The target is a bacterial cupin with this sequence: MEQPTIKHISTQKPEALAALIEPKPNQVVSMALSNSDHIYMTLFSFADGEMVSEEEYTGTTMYYLLEGETKITRQGREHRLKAGDVLAVPAQELHAVGGLAAFKMLQITITE

The starting design is a 67-residue minibinder: NFDKKVMVRVDIEGKPPIKFVVEGPLTAKLIDKVLAEFLKLVPEKVTLSFTRAKSRESIKAFLASNN

This is the structural model for those sequences.
């Protein structure tokens, strides 16, 4: 049985990516947008103040902010992001996401 | 020992929600690990919700609830 490489995104009608995920109070909500061994695309909605703790990935990761504001903390530095901003984090580099306001974000991690 | 527990709700389109609790902390790796498990099992849309547990009572209520 084959599943599509890109999941849950219309092939018929353009749509706002942020509209595909609904926020929930005091929660981090996620949805996978890909089915691939090499490219992991995840759509996120973080409630106000929510965060994920510091961790690293084996692949290079890009964060694209869709709505709201957040921060990504790495190497002791905070990088603030607003809607439309992107930030890449190299493979194996510790970073944390969130802890500021509510936001929606696309995460893409590429492994080889 | 509830400081590092995360309540996980899995919504699979067209199916009842699945609820369980995992050891935390709530990290991107934890989220990705749970997501990958369900992507392999079902073709339907899967949405995950993660909430840090605050008490034994909140965990019991979470697991007993249909929502």

All structures and outcomes here are computed predictions, not measurements, and real binding may differ.

Problem: The starting design is the first template, the design to beat. Its strand residue T47 grazes target V29, S30 and M31, while its L48 pairs backbones with target S30. What do T47Y and L48S do?

Solution: The pair is predicted to be harmless, but brings no gain and is not kept. Y47 rests against target I21 and M31 and hydrogen-bonds to the L20 backbone. Binder S48 adds a hydrogen bond to target S30 and preserves the backbone pairing, which may matter more than the side chain.

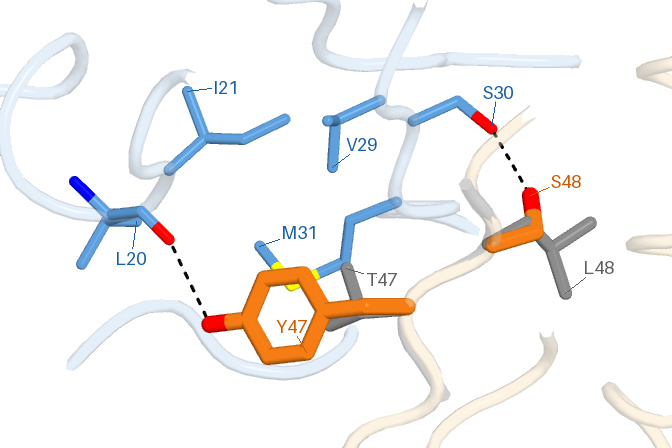
T47Y and L48S near target L20, I21, S30 and M31, with old side chains gray, new ones orange and target residues blue. The close-ups each come from a single predicted structure, whose polar contacts are dashed; the text follows the consensus of the predictions, so the two can differ.

Problem: Binder helix residue L39 lies against target K7 and A32, and loop residue V42 brushes target Q3 and K7. How do L39M and V42Y fare?

Solution: The predicted effect is positive, and both enter the template. M39 contacts target A32 and N35, and its backbone hydrogen-bonds to Q3, while Y42 remains at the fringe. Flexible methionine may fit this edge better, though either replacement could be responsible.

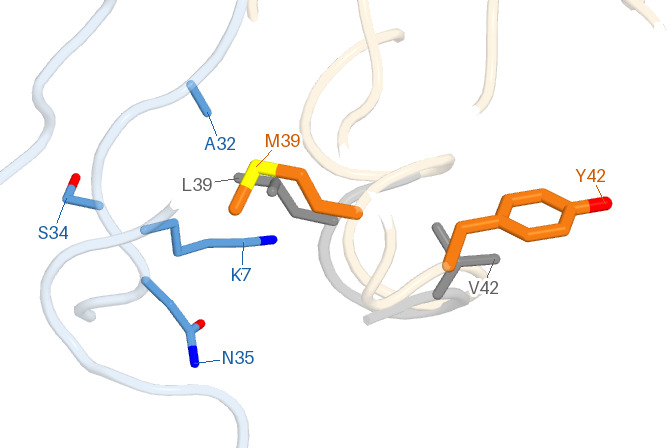
L39M and V42Y beside target K7, A32, S34 and N35.

Problem: Binder K29 leans on target E55 and bonds to it through its backbone, while L48 pairs with target S30. What follows from K29H and L48R?

Solution: This trial is predicted to be harmful, so the template stands. H29 keeps the contact but loses the bond. R48 adds hydrogen bonds to target S30 and meets target M31, which binder L35 no longer touches. Either loss might outweigh the new bonds.

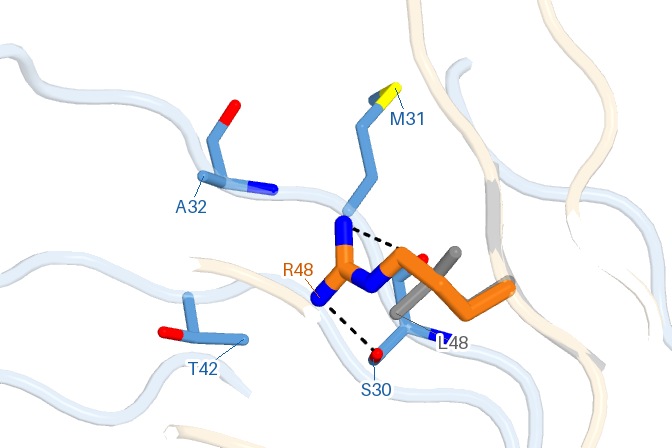
L48R with target S30, M31, A32 and T42.

Problem: With binder K29 still on target E55, and M39 against target A32 and N35, what about K29Y and M39F?

Solution: The predicted effect is neutral, and neither is kept. Y29 touches target E55 without the backbone bond, while F39 spreads across target K7 and A32 through N35. Gains at one site may offset losses at the other.

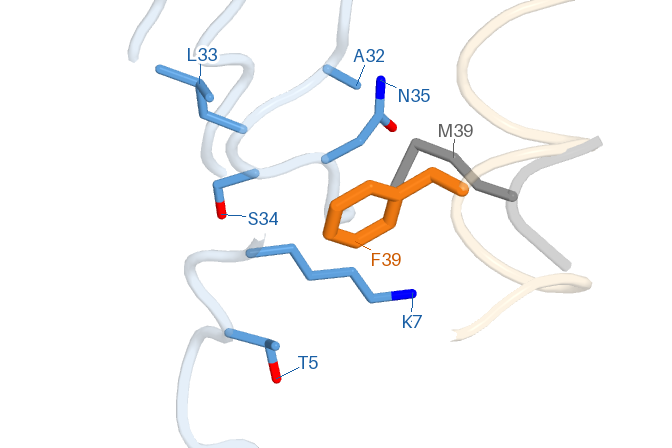
M39F among target K7, A32, L33, S34 and N35.

Problem: Binder Y42 only skims target Q3 and K7. Does Y42Q matter?

Solution: It is predicted to be harmful, and tyrosine stays. Q42 finds no lasting contact, binder M39 loses its bond to target Q3, and binder L35 leaves target M31. The aromatic ring may help position the neighbouring helix.

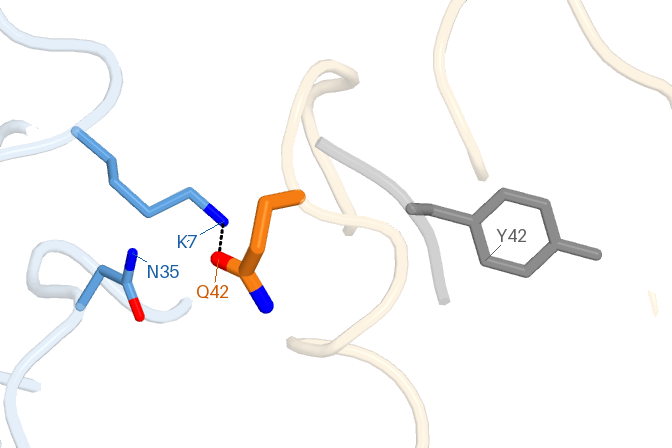
Y42Q near target K7 and N35, with the old binder overlaid on the new pose.

Problem: Binder loop residue T27 touches and hydrogen-bonds to target E55, and helix residue I31 sits against target F44. What happens with T27K and I31A?

Solution: Together they are predicted to be helpful, and the template takes both. K27 lies along target E55 without the hydrogen bond, and A31 still meets target F44. Binder K29 now reaches target Y57, and binder F50 rests on target V28. Lysine may suit the acidic surroundings, or alanine may let the helix settle closer; the trial cannot separate the two.

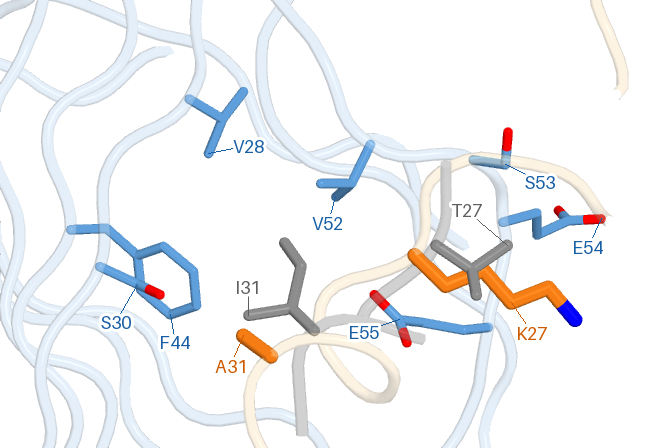
T27K and I31A with target V28, F44, S53 and E55.

Problem: Binder L26 touches target V52 and pairs backbones with S53, while binder L35 covers target M31 and A32. How do L26H and L35R compare?

Solution: The predicted effect is strongly negative, and both leucines remain. H26 gains a hydrogen bond to the target M51 backbone and R35 one to target S30, but binder A31 and F50 lose their nonpolar contacts with target F44 and V28. The new polar bonds probably compensate poorly for that packing.

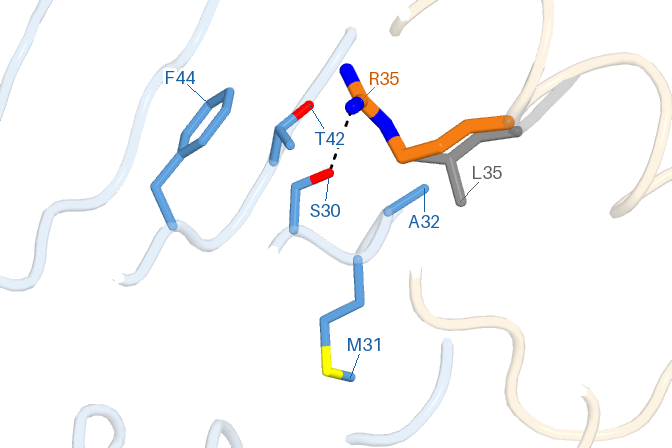
L35R beside target S30, M31, A32, T42 and F44.

Problem: Binder A28 touches target F44 and bonds through its backbone to E55, while binder P43 hardly reaches target Q3, K7 and H8. What do A28Y and P43Y bring?

Solution: They are predicted to be very harmful and are dropped. Y28 reaches target V52, Y57, Y63, V97 and M105, and Y43 meets target M1 and Q3. Yet binder A31 leaves target F44, suggesting that the ring at 28 props the helix away.

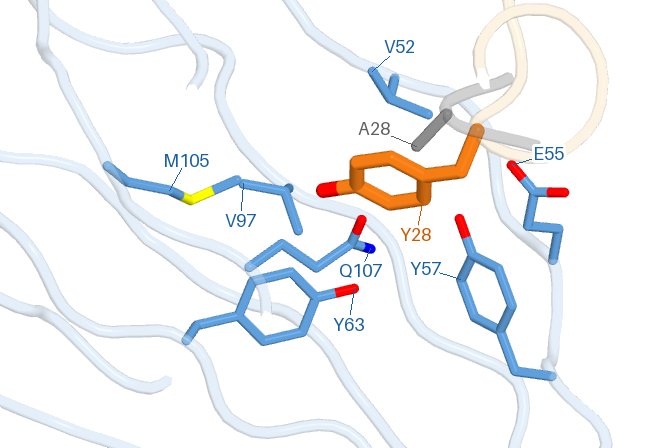
A28Y among target V52, Y57, Y63, V97 and M105.

Problem: Binder strand residue T51 makes only glancing contact with target N26 and Q27. What does T51L change?

Solution: It is predicted to be harmless, leaving the template as it is. L51 settles against target Q27, but this polar neighbour probably offers leucine little reward.

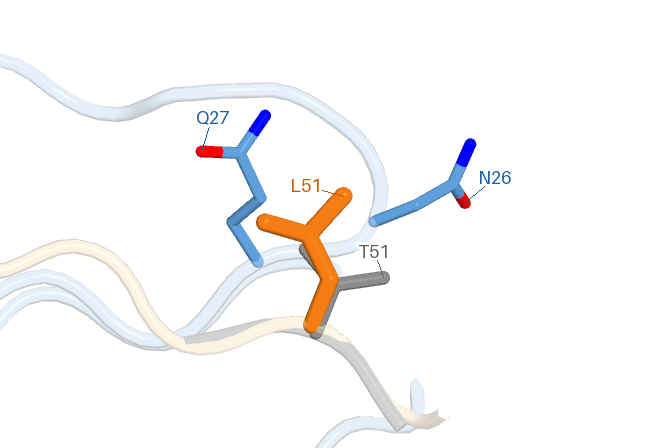
T51L next to target N26 and Q27.

Problem: Binder loop residue L26 rests on target V52 and pairs with the S53 backbone. How does L26W fare?

Solution: A large negative effect is predicted, so leucine stays. W26 scarcely contacts either residue, the backbone pairing disappears, and binder A31 loses target F44. Tryptophan seems too bulky for this loop to lie in place.

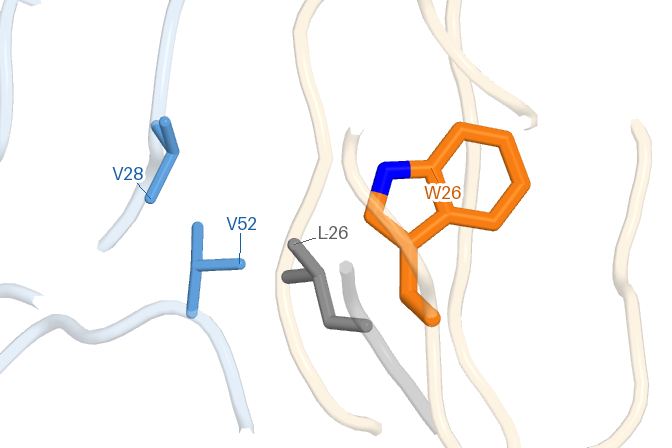
L26W with target V28 and V52.

Problem: Binder P43 sits at the margin of target Q3, K7 and H8. What about P43L?

Solution: The replacement is predicted to be harmless but is not adopted. L43 lies against target M1 and Q3. Chain ends are often mobile, so contacts there may be worth little.

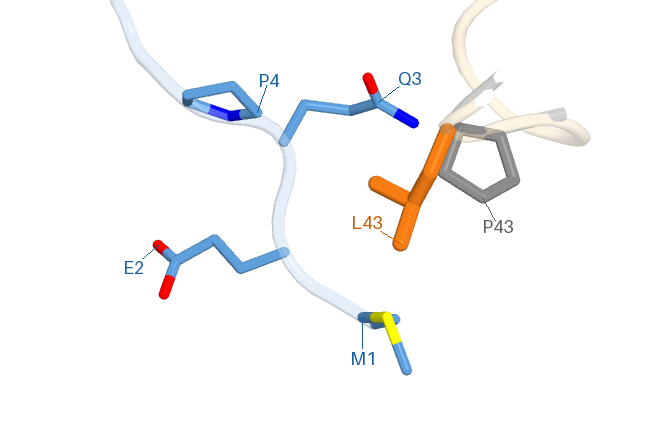
P43L beside target M1, E2, Q3 and P4.

Problem: Binder strand residue R52 forms a salt bridge with target E50 and a hydrogen bond to the M51 backbone. What does R52K do?

Solution: The predicted effect is neutral, and the template keeps arginine. K52 makes both interactions, suggesting that either long, positively charged side chain serves.

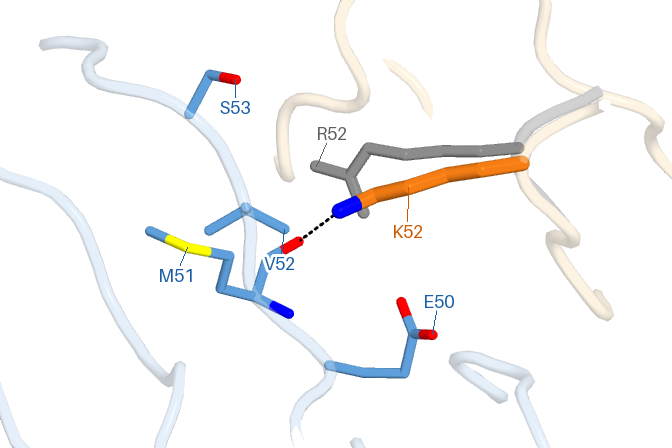
R52K near target E50 and M51.

Problem: Binder K27 lies along target E55. What is the effect of K27Y?

Solution: It is predicted to be very harmful, and lysine is retained. Y27 still touches target E55, but binder L26 loses one bond to target S53 and binder A31 parts from target F44. Removing a positive charge beside acidic residues, or adding a rigid ring, may unsettle this region.

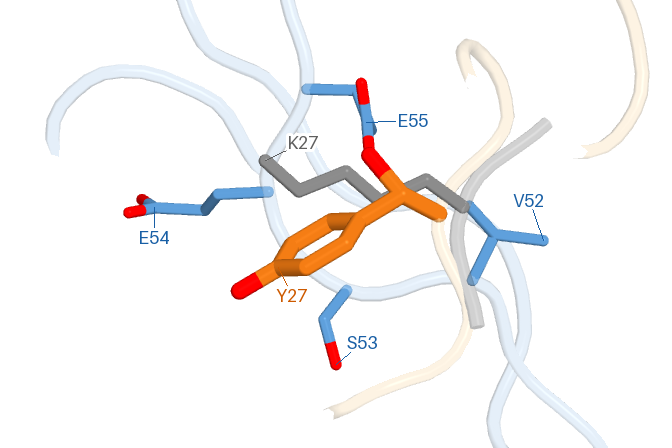
K27Y alongside target S53, E54 and E55.

Problem: Binder T47 lightly brushes target V29, S30 and M31. How does T47V compare?

Solution: Valine is predicted to be helpful and joins the template. Its contacts are just as faint and do not explain the gain, although binder L26 regains target V28. Swapping a hydroxyl for a methyl may steady the binder's own strand.

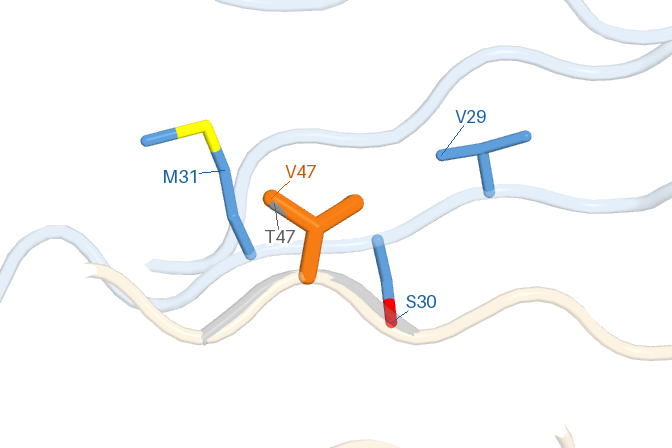
T47V facing target V29, S30 and M31.

Problem: Binder helix residue L35 presses against target S30, M31 and A32. What comes of L35T?

Solution: The predicted effect is negative, so the template is unchanged. T35 keeps those neighbours and adds a hydrogen bond to target S30. The site probably values leucine's larger nonpolar surface above that bond.

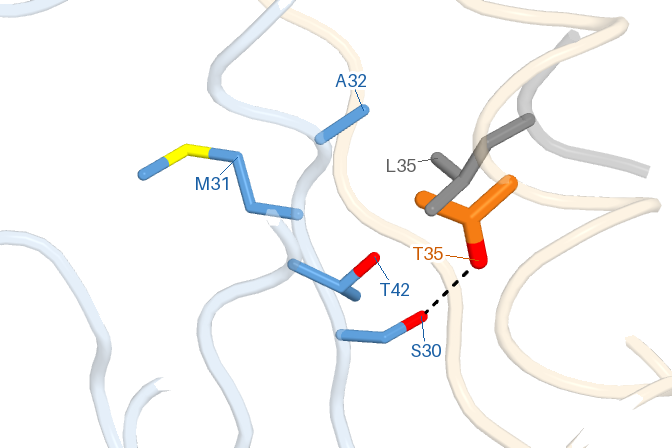
L35T with target S30, M31, A32 and T42.

Problem: Binder K27 touches target E55, while K29 rests on target Y57 and hydrogen-bonds along E55 to Y57. What do K27M and K29T do?

Solution: The pair is predicted to be harmful, and both lysines stay. M27 and T29 each contact target E55, and T29 hydrogen-bonds to it, but the bond to the target E56 backbone goes. Losing two positive charges beside an acidic loop is a plausible cause.

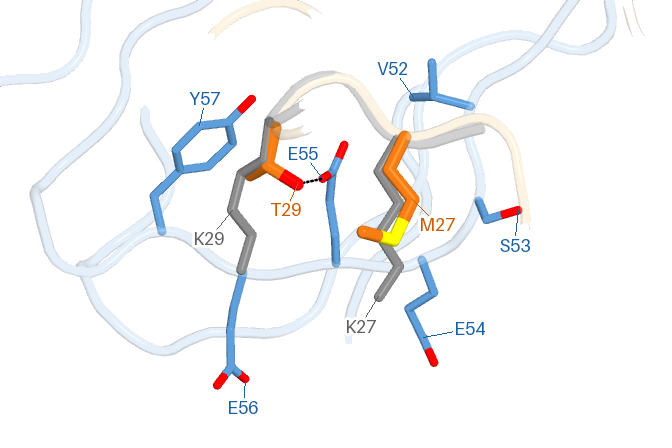
K27M and K29T near target E54, E55, E56 and Y57.

Problem: Binder D32 hydrogen-bonds to target T42, and binder F50 both rests on target V28 and pairs with its backbone. What happens with D32V and F50S?

Solution: The predicted effect is strongly negative, and neither is kept. The binder can no longer be placed reliably, so its new contacts are unknown. Removing a polar anchor and an aromatic side chain could undermine the interface or the fold.

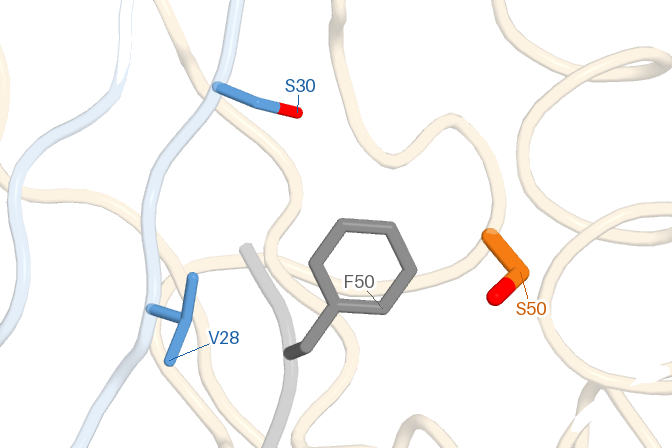
F50S near target V28 and S30, with the variant overlaid on the earlier design's pose.

Problem: Binder loop residue P25 touches target S53, and V47 skims target V29, S30 and M31. How do P25E and V47N fare?

Solution: They are predicted to be very harmful and are set aside. E25 adds a hydrogen bond to target S53 and N47 stays peripheral, so the contacts offer no explanation. Asparagine favors strands less than valine does, and losing proline may loosen the loop.

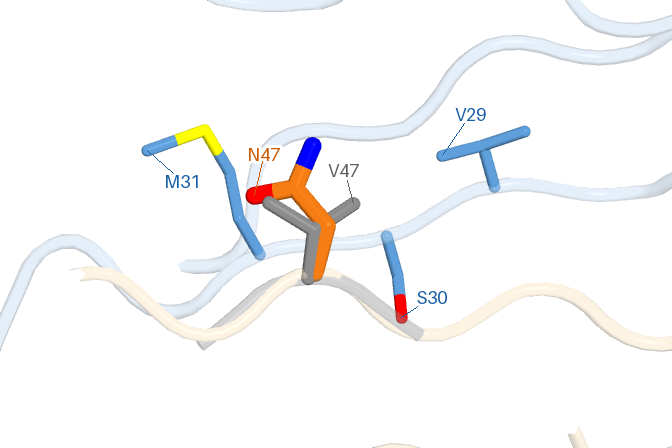
V47N opposite target V29, S30 and M31.

Problem: Binder L26 now lies against target V28 while pairing with the S53 backbone. What does L26Y do?

Solution: A large negative effect is predicted, and the template holds. Y26 keeps the pairing and touches target V28 and V52, but binder A31 and F50 no longer rest on target F44 and V28. As with histidine and tryptophan, a ring here seems to disturb nearby packing.

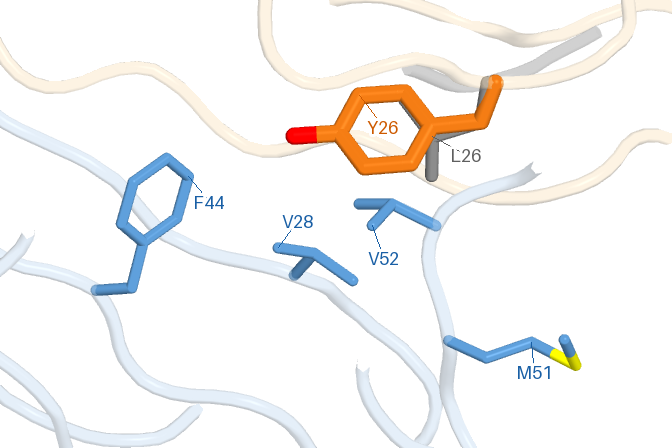
L26Y among target V28, F44, M51 and V52.

The best design carries T27K, I31A, L39M, V42Y and T47V, and is predicted to be far better than the start: NFDKKVMVRVDIEGKPPIKFVVEGPLKAKLADKVLAEFMKLYPEKVVLSFTRAKSRESIKAFLASNN

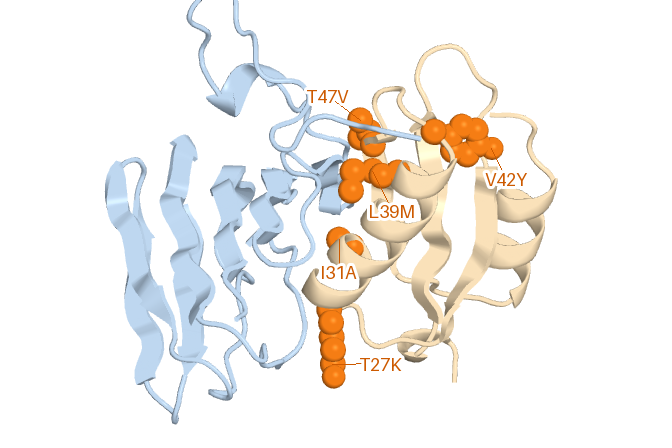
The final complex, with the target pale blue, the binder pale orange and side chains that differ from the start as orange spheres.

The predictions favor a binder that pairs its backbone with the target, joining binder positions 48, 50 and 26 to target S30, V28 and S53, respectively. Nonpolar contacts accompany these bonds: leucine at 26 and phenylalanine at 50 on target V28, leucine at 35 on target M31 and A32, and alanine at 31 on target F44. That last contact vanishes in most of the variants predicted to be very harmful.

Around this core, the predictions favor binder lysines at 27 and 29 beside target E55 and E56, arginine or lysine at 52 for target E50, and tyrosine at 42 and valine at 47 despite their faint contacts. The best design also has methionine at 39 against target A32 and aspartate at 32 bonded to target T42, though neither is tested alone. Binder positions 43 and 51 tolerate leucine without benefit.

The choices to avoid are rings at binder positions 26, 27 and probably 28, polar side chains at 35, and the joint loss of binder D32 and F50. Extra contacts or hydrogen bonds are not expected to help when they come at the cost of the central nonpolar fit.